Client: The site on this Roadblock/LAMTOR2 domain-containing protein from Varroa mixes charged side chains, greasy patches and strand backbone open to hydrogen bonding. How does a nanobody satisfy such different chemistries at once?

The target is: MGFEDVREQLQQLMQRVDGLNAIVFSDRDGVPVVKVCRIGQDAFGNQIKSEALSSSVSAMTQAARLGMGNVKRMVVCKESNQLVCFNMKQVCVQLFASSAATTGMLLCLENELSSLAEDLARVIETS

The starting nanobody is: QVQLVESGGGLVQAGGSLRLSCAASGFTSDDARMGWYRQAPGKEREFVAAIIIEYDRPYYADSVKGRFTISRDNAKNTVYLQMNSLKPEDTAVYYCAVILLVVSGGSKGKDYWGQGTQVTVSS

This is the structural model for those sequences.
């Protein structure tokens, strides 16, 4: 039930922020575990692959080389899109949004996403 | 039309092993998990193990880690569950499932379930 419950809650969160097109939970290697897309964004969701997800994880890892500790969150602003990443230990959360979406509202999802990430971490931890 | 056929269930003594298989037909999406759930009498269905098809990445419930191994035959669209060190509490109907990773809109994605295969572990 864990994966199914997380999918439903992510659909609800998706609807709360205009311009939020996809939410992805991935493991430490960037393998997508759950992908949820806004209605009408299926083609966009299908483009989200492990290589792109692992690149975002790698970017946060490289940014830690600036010092001052581990990266907790990262915002990448592109010409027409933005990406918000949260580092949640066993899980990385990526928010794919239009550049018109309010970045502050995307960041405000962190606490609810952290709760869902804890639920998923129990099934994806394989050490 | 997706069809899932489980096989390999049966009766085994505690400490023994069984291998379940699930053959999928009519399935063409690579954005899915394929795996196993189980339901004991009077209990809710619970997750056992799954593999992310495109990435061949396995995941396990805490209760089975170290005892069960999921694997996939890429050529035959078939997953296997090797169950070792079986305990009486593993007794259940085991269901094969294909669960989509990508869900669009406010409704759940289309998930596919097999008919189930009985596993009984005697003490």
């Amino acid at each position: 039930m864990g994966f199914e419950d997380v999918r439903e809650q992510l659909q609800q969160l998706m609807q709360r922020v205009d311009g939020l097109n996809a939410i992805v939970f991935s493991d430490r290697d960037g393998v997508p575990v759950v992908k949820v897309c806004r209605i009408g964004q299926d083609a966009f969701g299908n483009q989200i692959k492990s290589e792109a997800l692992s690149s975002s994880v790698s970017a946060m890892t490289q940014a830690a080389r600036l010092g001052m500790g581990n990266v907790k969150r990262m915002v990448v602003c592109k010409e027409s899109n933005q990406l918000v990443c949260f580092n949640m230990k066993q899980v990385c959360v990526q928010l794919f949004a239009s550049s018109a979406a309010t970045t502050g509202m995307l960041l405000c999802l962190e606490n609810e996403l952290s709760s869902l990430a804890e639920d998923l971490a129990r099934v994806i931890e394989t050490s | 039309q997706v069809q899932l056929v489980e096989s390999g269930g049966g009766l085994v003594q505690a400490g023994g092993s069984l291998r379940l298989s699930c053959a999928a037909s009519g399935f063409t999406s690579d954005d899915a998990r394929m795996g196993w759930y189980r339901q004991a009498p009077g209990k809710e269905r619970e997750f056992v193990a799954a593999i992310i098809i495109e990435y061949d990445r396995p995941y396990y419930a805490d209760s089975v880690k170290g005892r069960f191994t999921i694997s996939r035959d890429n050529a035959k669209n078939t997953v296997y569950l090797q169950m070792n060190s079986l305990k009486p509490e593993d007794t259940a109907v085991y269901y094969c499932a294909v669960i989509l990773l990508v869900v669009s809109g406010g409704s759940k994605g289309k998930d596919y379930w097999g008919q189930g295969t009985q596993v009984t572990v005697s003490s």

Consultant: We can compare each candidate with the parent, meaning the best design so far. All structures and outcomes here are computed, with no experiment behind them. Numbering runs sequentially along each chain and follows no antibody scheme.

Client: What comes of changing the binder's Arg33 to Val in CDR1 and Gly105 to Ser in CDR3?

Consultant: The pair is predicted to be harmful. Valine still touches target Phe3 but loses arginine's hydrogen bond to the backbone of target Val33. Ser105 adds contact with target Met14. Neither substitution can be blamed separately.

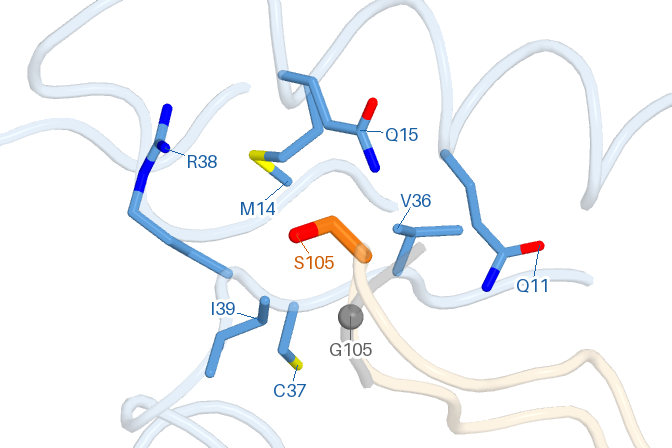
Gly105 to Ser near target Gln11, Met14 and Cys37, with the old side chain gray, the new one orange and target residues blue. These views use one predicted model apiece and draw its polar contacts as dashes; the text goes by what most predictions agree on, which may be fewer bonds.

Client: And Arg33 to Leu with Leu101 to Thr?

Consultant: That is predicted to be harmless, with no real gain, so the parent stays. Leu33 also gives up the backbone bond, while Thr101 keeps its main-chain pairing with target Lys35 and gains contact with target Val33. The effects may offset each other.

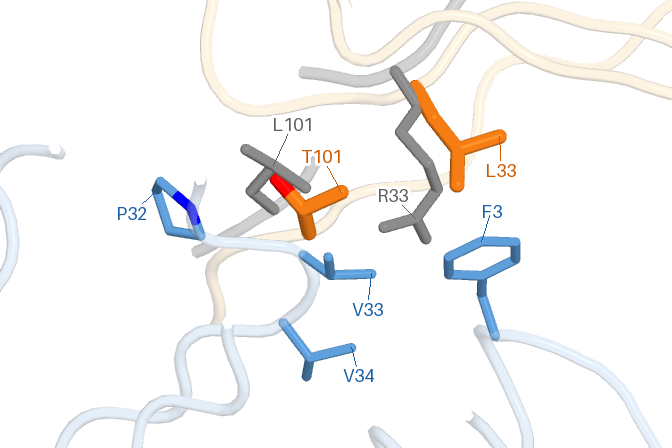
Leu101 to Thr and Arg33 to Leu beside target Phe3, Pro32 and Val33.

Client: What about Tyr59 to Arg, in CDR2?

Consultant: It is predicted to be harmful. The tyrosine hydrogen-bonds to target Asp27 and rests against Ile124. This candidate cannot be placed reliably, so what arginine does instead is unknown.

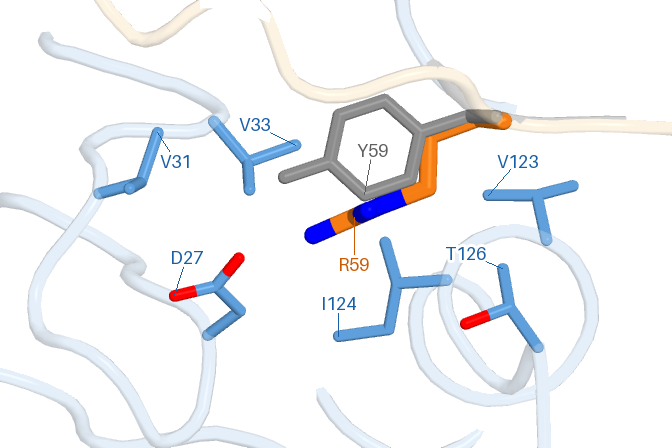
Tyr59 to Arg, laid onto the parent's pose, near target Asp27 and Ile124.

Client: How does Tyr55 to Glu fare?

Consultant: The prediction is that it is very harmful. The ring covers target Val31, Pro32 and Ser50. The new binding geometry is uncertain, but a carboxylate plausibly suits that largely nonpolar patch poorly.

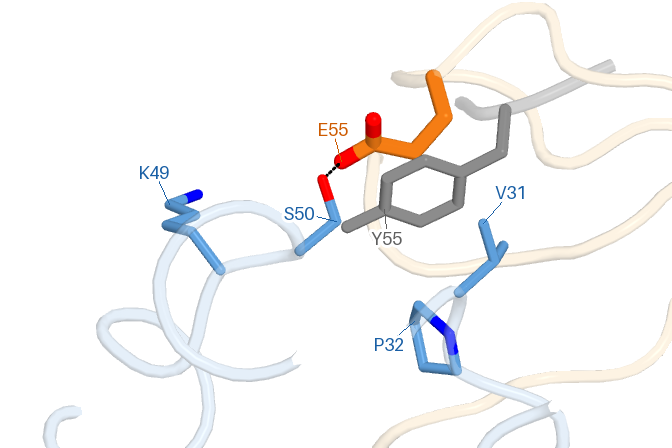
Tyr55 to Glu near target Val31, Pro32, Lys49 and Ser50.

Client: Suppose we combine Tyr59 to Lys with Ser104 to Thr.

Consultant: Together they are predicted to be harmful. The parent's hydrogen bonds from Tyr59 to target Asp27 and from Ser104 to target Asp42 are at stake, but no trustworthy pose shows what replaces them.

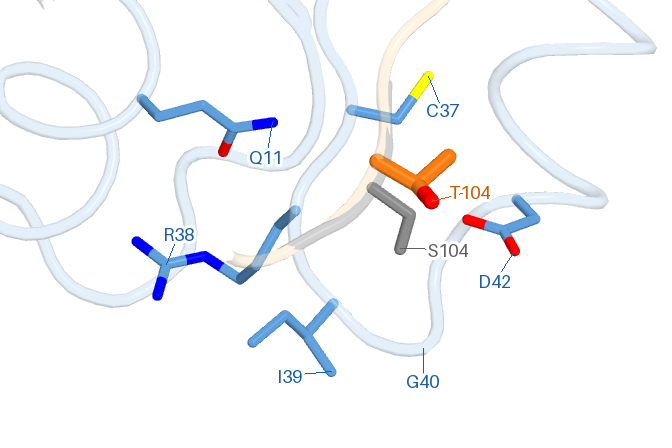
Ser104 to Thr near target Cys37, Ile39 and Asp42.

Client: And Arg57 to Trp, again with Ser104 to Thr?

Consultant: This combination is predicted to be severely harmful. Arg57 forms salt bridges with target Asp27 and Asp29, which neutral tryptophan cannot do. That is a likely cause, though the pose is unresolved and Thr104 may contribute.

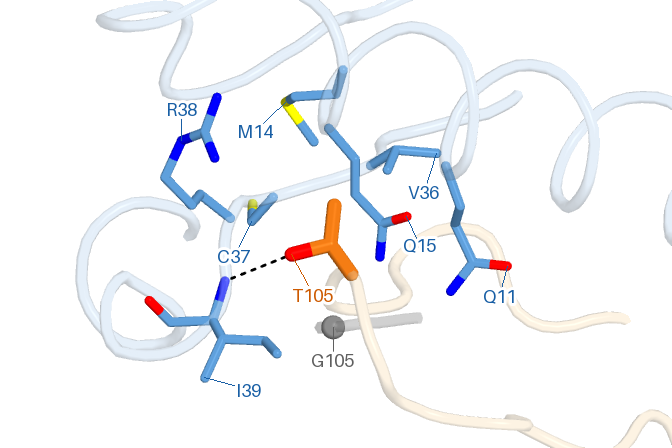
Gly105 to Thr near target Gln11, Met14, Gln15 and Arg38.

Client: One candidate comes just before that tryptophan pair, from the same parent: Tyr55 to Asn with Gly105 to Thr. What is its outcome?

Consultant: It is predicted to be harmful. Asn55 only grazes target Val31, giving up the ring's broad contact. Thr105 fills space against target Gln11, Met14, Gln15 and Arg38, so the loss at 55 may outweigh any gain at 105.

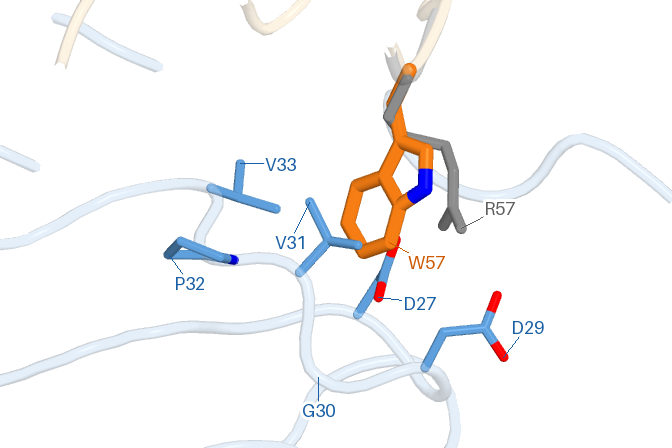
Arg57 to Trp, laid onto the parent's pose, near target Asp27, Asp29 and Val31.

Client: What happens with Ser104 to Phe and Gly105 to Val?

Consultant: They are predicted to be helpful, and this candidate becomes the parent. Phe104 trades serine's bond to target Asp42 for packing against Cys37 and Ile39. Val105 nestles against target Met14, Gln15 and Arg38 while keeping glycine's backbone pairing with Cys37. Burying more nonpolar surface probably helps, though the credit belongs to the pair.

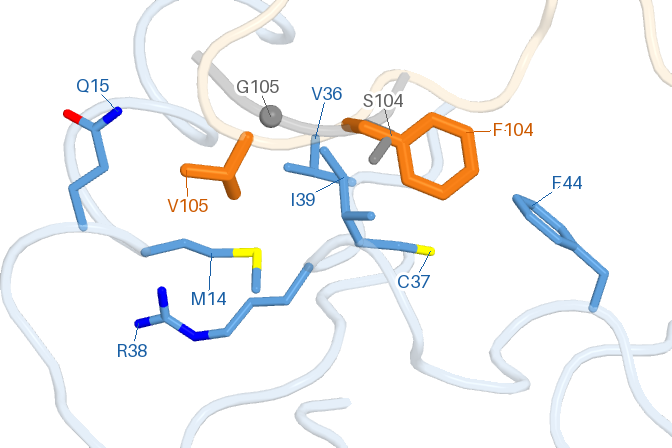
Gly105 to Val and Ser104 to Phe beside target Met14, Cys37 and Ile39.

Client: From that parent, what of Tyr59 to Ser with Asp111 to Asn?

Consultant: They are predicted to be strongly harmful. Ser59 makes no lasting contact, where tyrosine reaches target Asp27, Val33, Val123 and Ile124. Asn111 loses the salt bridge to target Arg7. Either loss could matter.

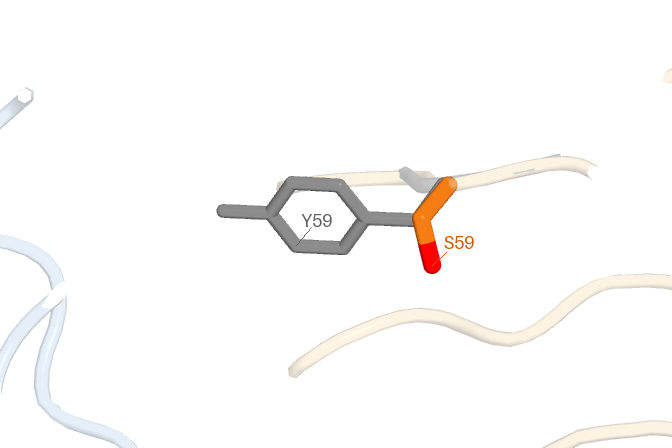
Tyr59 to Ser, with the parent laid onto the new pose.

Client: What does Arg33 to Leu do by itself?

Consultant: Alone, it is predicted to be harmful. Leucine preserves contact with target Phe3, but its side chain cannot donate a hydrogen bond to the target's Val33 backbone. That bond seems worth arginine's closeness to the like-charged target Arg7.

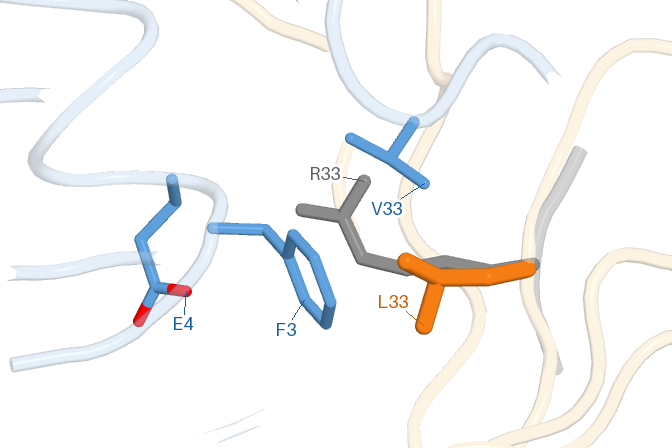
Arg33 to Leu near target Phe3, Glu4 and Val33.

Client: And Tyr55 to Ile?

Consultant: Isoleucine is predicted to be very harmful. It touches target Ser50 but leaves Val31 and Pro32, and the binder's Arg57 loses its bridge to target Asp27. Being greasy is apparently insufficient without the ring's reach and shape.

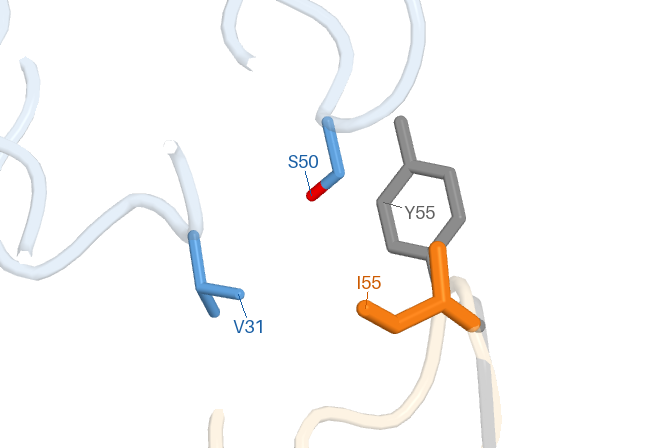
Tyr55 to Ile near target Val31 and Ser50, with the parent laid onto the new pose.

Client: How about Val105 to Met with Gly106 to Lys?

Consultant: These are predicted to be harmless, about level with the parent, and are not carried forward. Met105 keeps valine's contacts and adds target Gln11, while Lys106 reaches target Ile39. The extra contact brings no evident benefit.

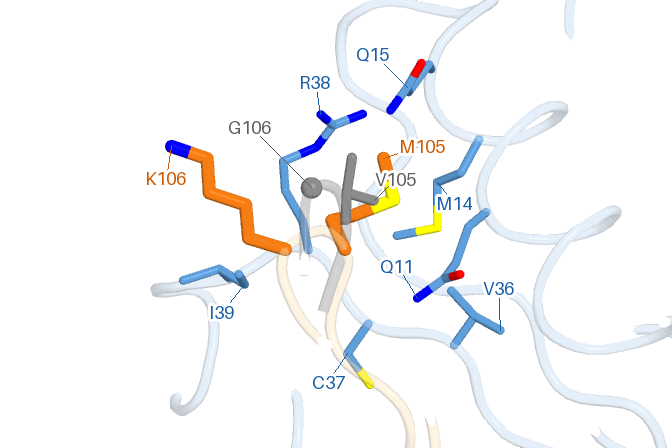
Val105 to Met and Gly106 to Lys near target Gln11, Met14 and Ile39.

Client: What about Arg57 to Val?

Consultant: That substitution is predicted to be harmful. Valine still sits against target Val31, but the salt bridges to Asp27 and Asp29 vanish, suggesting that this acidic loop wants a positive partner.

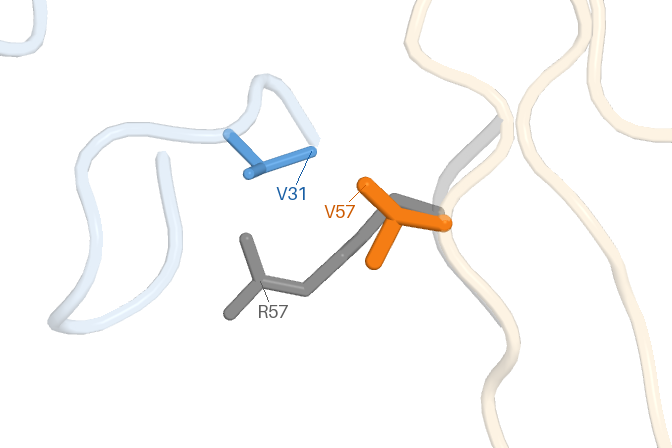
Arg57 to Val near target Val31, with the parent laid onto the new pose.

Client: And Arg33 to Phe?

Consultant: A ring here is predicted to be harmful. Like leucine, it meets target Phe3 and forfeits the bond to the target's Val33 backbone, again pointing to a role for arginine's polar tip.

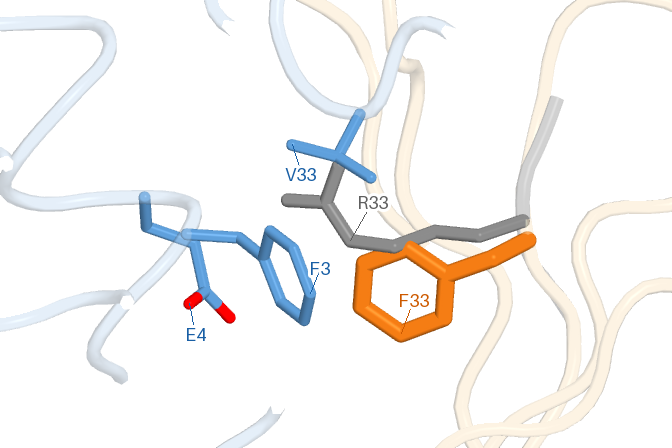
Arg33 to Phe near target Phe3, Glu4 and Val33.

Client: What follows from Leu100 to Pro, in CDR3?

Consultant: Proline is predicted to be helpful and joins the parent. Both residues merely brush target Arg7, so their own contacts don't explain it. The binder's Leu101 gains contact with target Pro32, and proline may steady the loop by restricting its backbone.

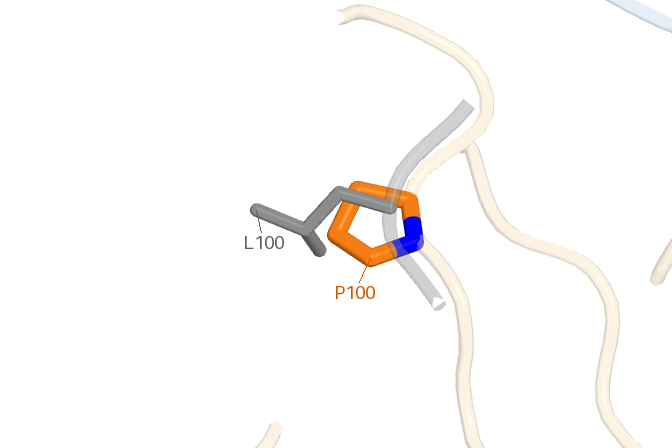
Leu100 to Pro, with no target residue close enough to be drawn.

Client: On that parent, how do Arg33 to Leu and Phe104 to Arg fare?

Consultant: The two are predicted to be harmful. Leu33 loses the backbone bond, along with a salt bridge that Arg33 makes to target Glu4 in this parent. Arg104 pairs with target Asp42 and still touches Ile39, but no longer lies against Cys37.

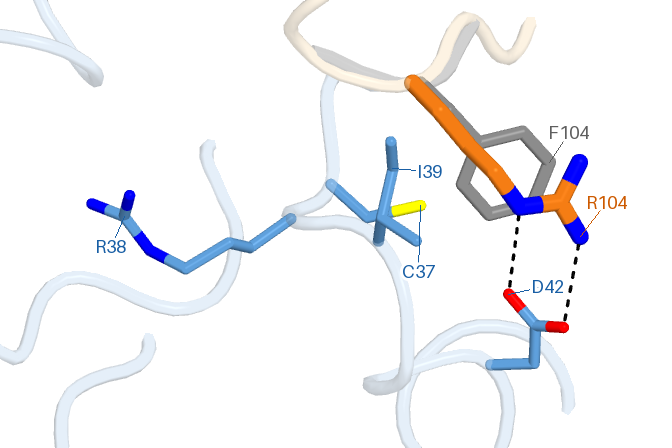
Phe104 to Arg near target Cys37, Ile39 and Asp42.

Client: And Phe104 to Arg alone?

Consultant: It is predicted to be severely harmful. Arginine gains the bridge to target Asp42 but loses the packing against Cys37 and Ile39 and the backbone bond to Gln11. An ion pair seems a poor exchange for those. Contacts shift elsewhere too, without clearly explaining why the cost is greater than with Leu33 present.

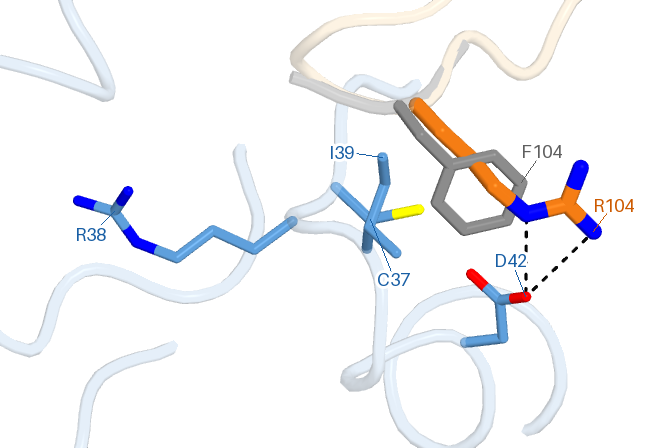
Phe104 to Arg beside target Cys37, Arg38, Ile39 and Asp42.

Client: What about Tyr59 to Ser alone?

Consultant: Serine is predicted to be harmful. It holds no steady contact, losing tyrosine's bond to target Asp27 and its packing against Val33 and Ile124. A hydroxyl evidently needs the ring to carry it that far.

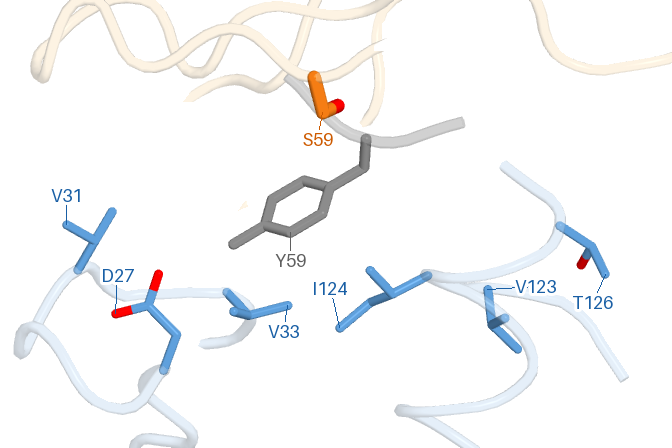
Tyr59 to Ser near target Asp27, Val33 and Ile124.

Client: Which design comes out best overall?

Consultant: The one carrying Leu100 to Pro, Ser104 to Phe and Gly105 to Val. It is predicted to be far better than the start, with moderate confidence in the modelled interface.

Its sequence is: QVQLVESGGGLVQAGGSLRLSCAASGFTSDDARMGWYRQAPGKEREFVAAIIIEYDRPYYADSVKGRFTISRDNAKNTVYLQMNSLKPEDTAVYYCAVIPLVVFVGSKGKDYWGQGTQVTVSS

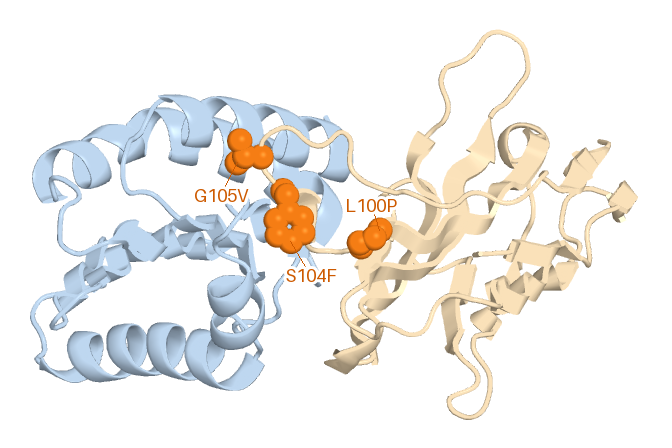
The whole final complex, with the target pale blue, the binder pale orange and the side chains that differ from the start as orange spheres.

Client: So what does this target want from a binder?

Consultant: The predictions favor a CDR3 whose backbone pairs with target Lys35 and Cys37 through binder positions 101, 103 and 105. Around that pairing they favor proline at 100, phenylalanine at 104 against target Cys37 and Ile39, and a nonpolar residue at 105 near target Met14, though valine and methionine are only seen there alongside other substitutions.

Elsewhere they favor side chains that both pack and make polar bonds: Tyr55 over target Val31, Pro32 and Ser50, Tyr59 between target Asp27 and Ile124, Arg57 at the acidic loop, and Arg33 reaching target Phe3, Glu4 and the Val33 backbone. They disfavor swapping those tyrosines for smaller or charged residues, making those arginines hydrophobic, or trading the ring at 104 for a salt bridge.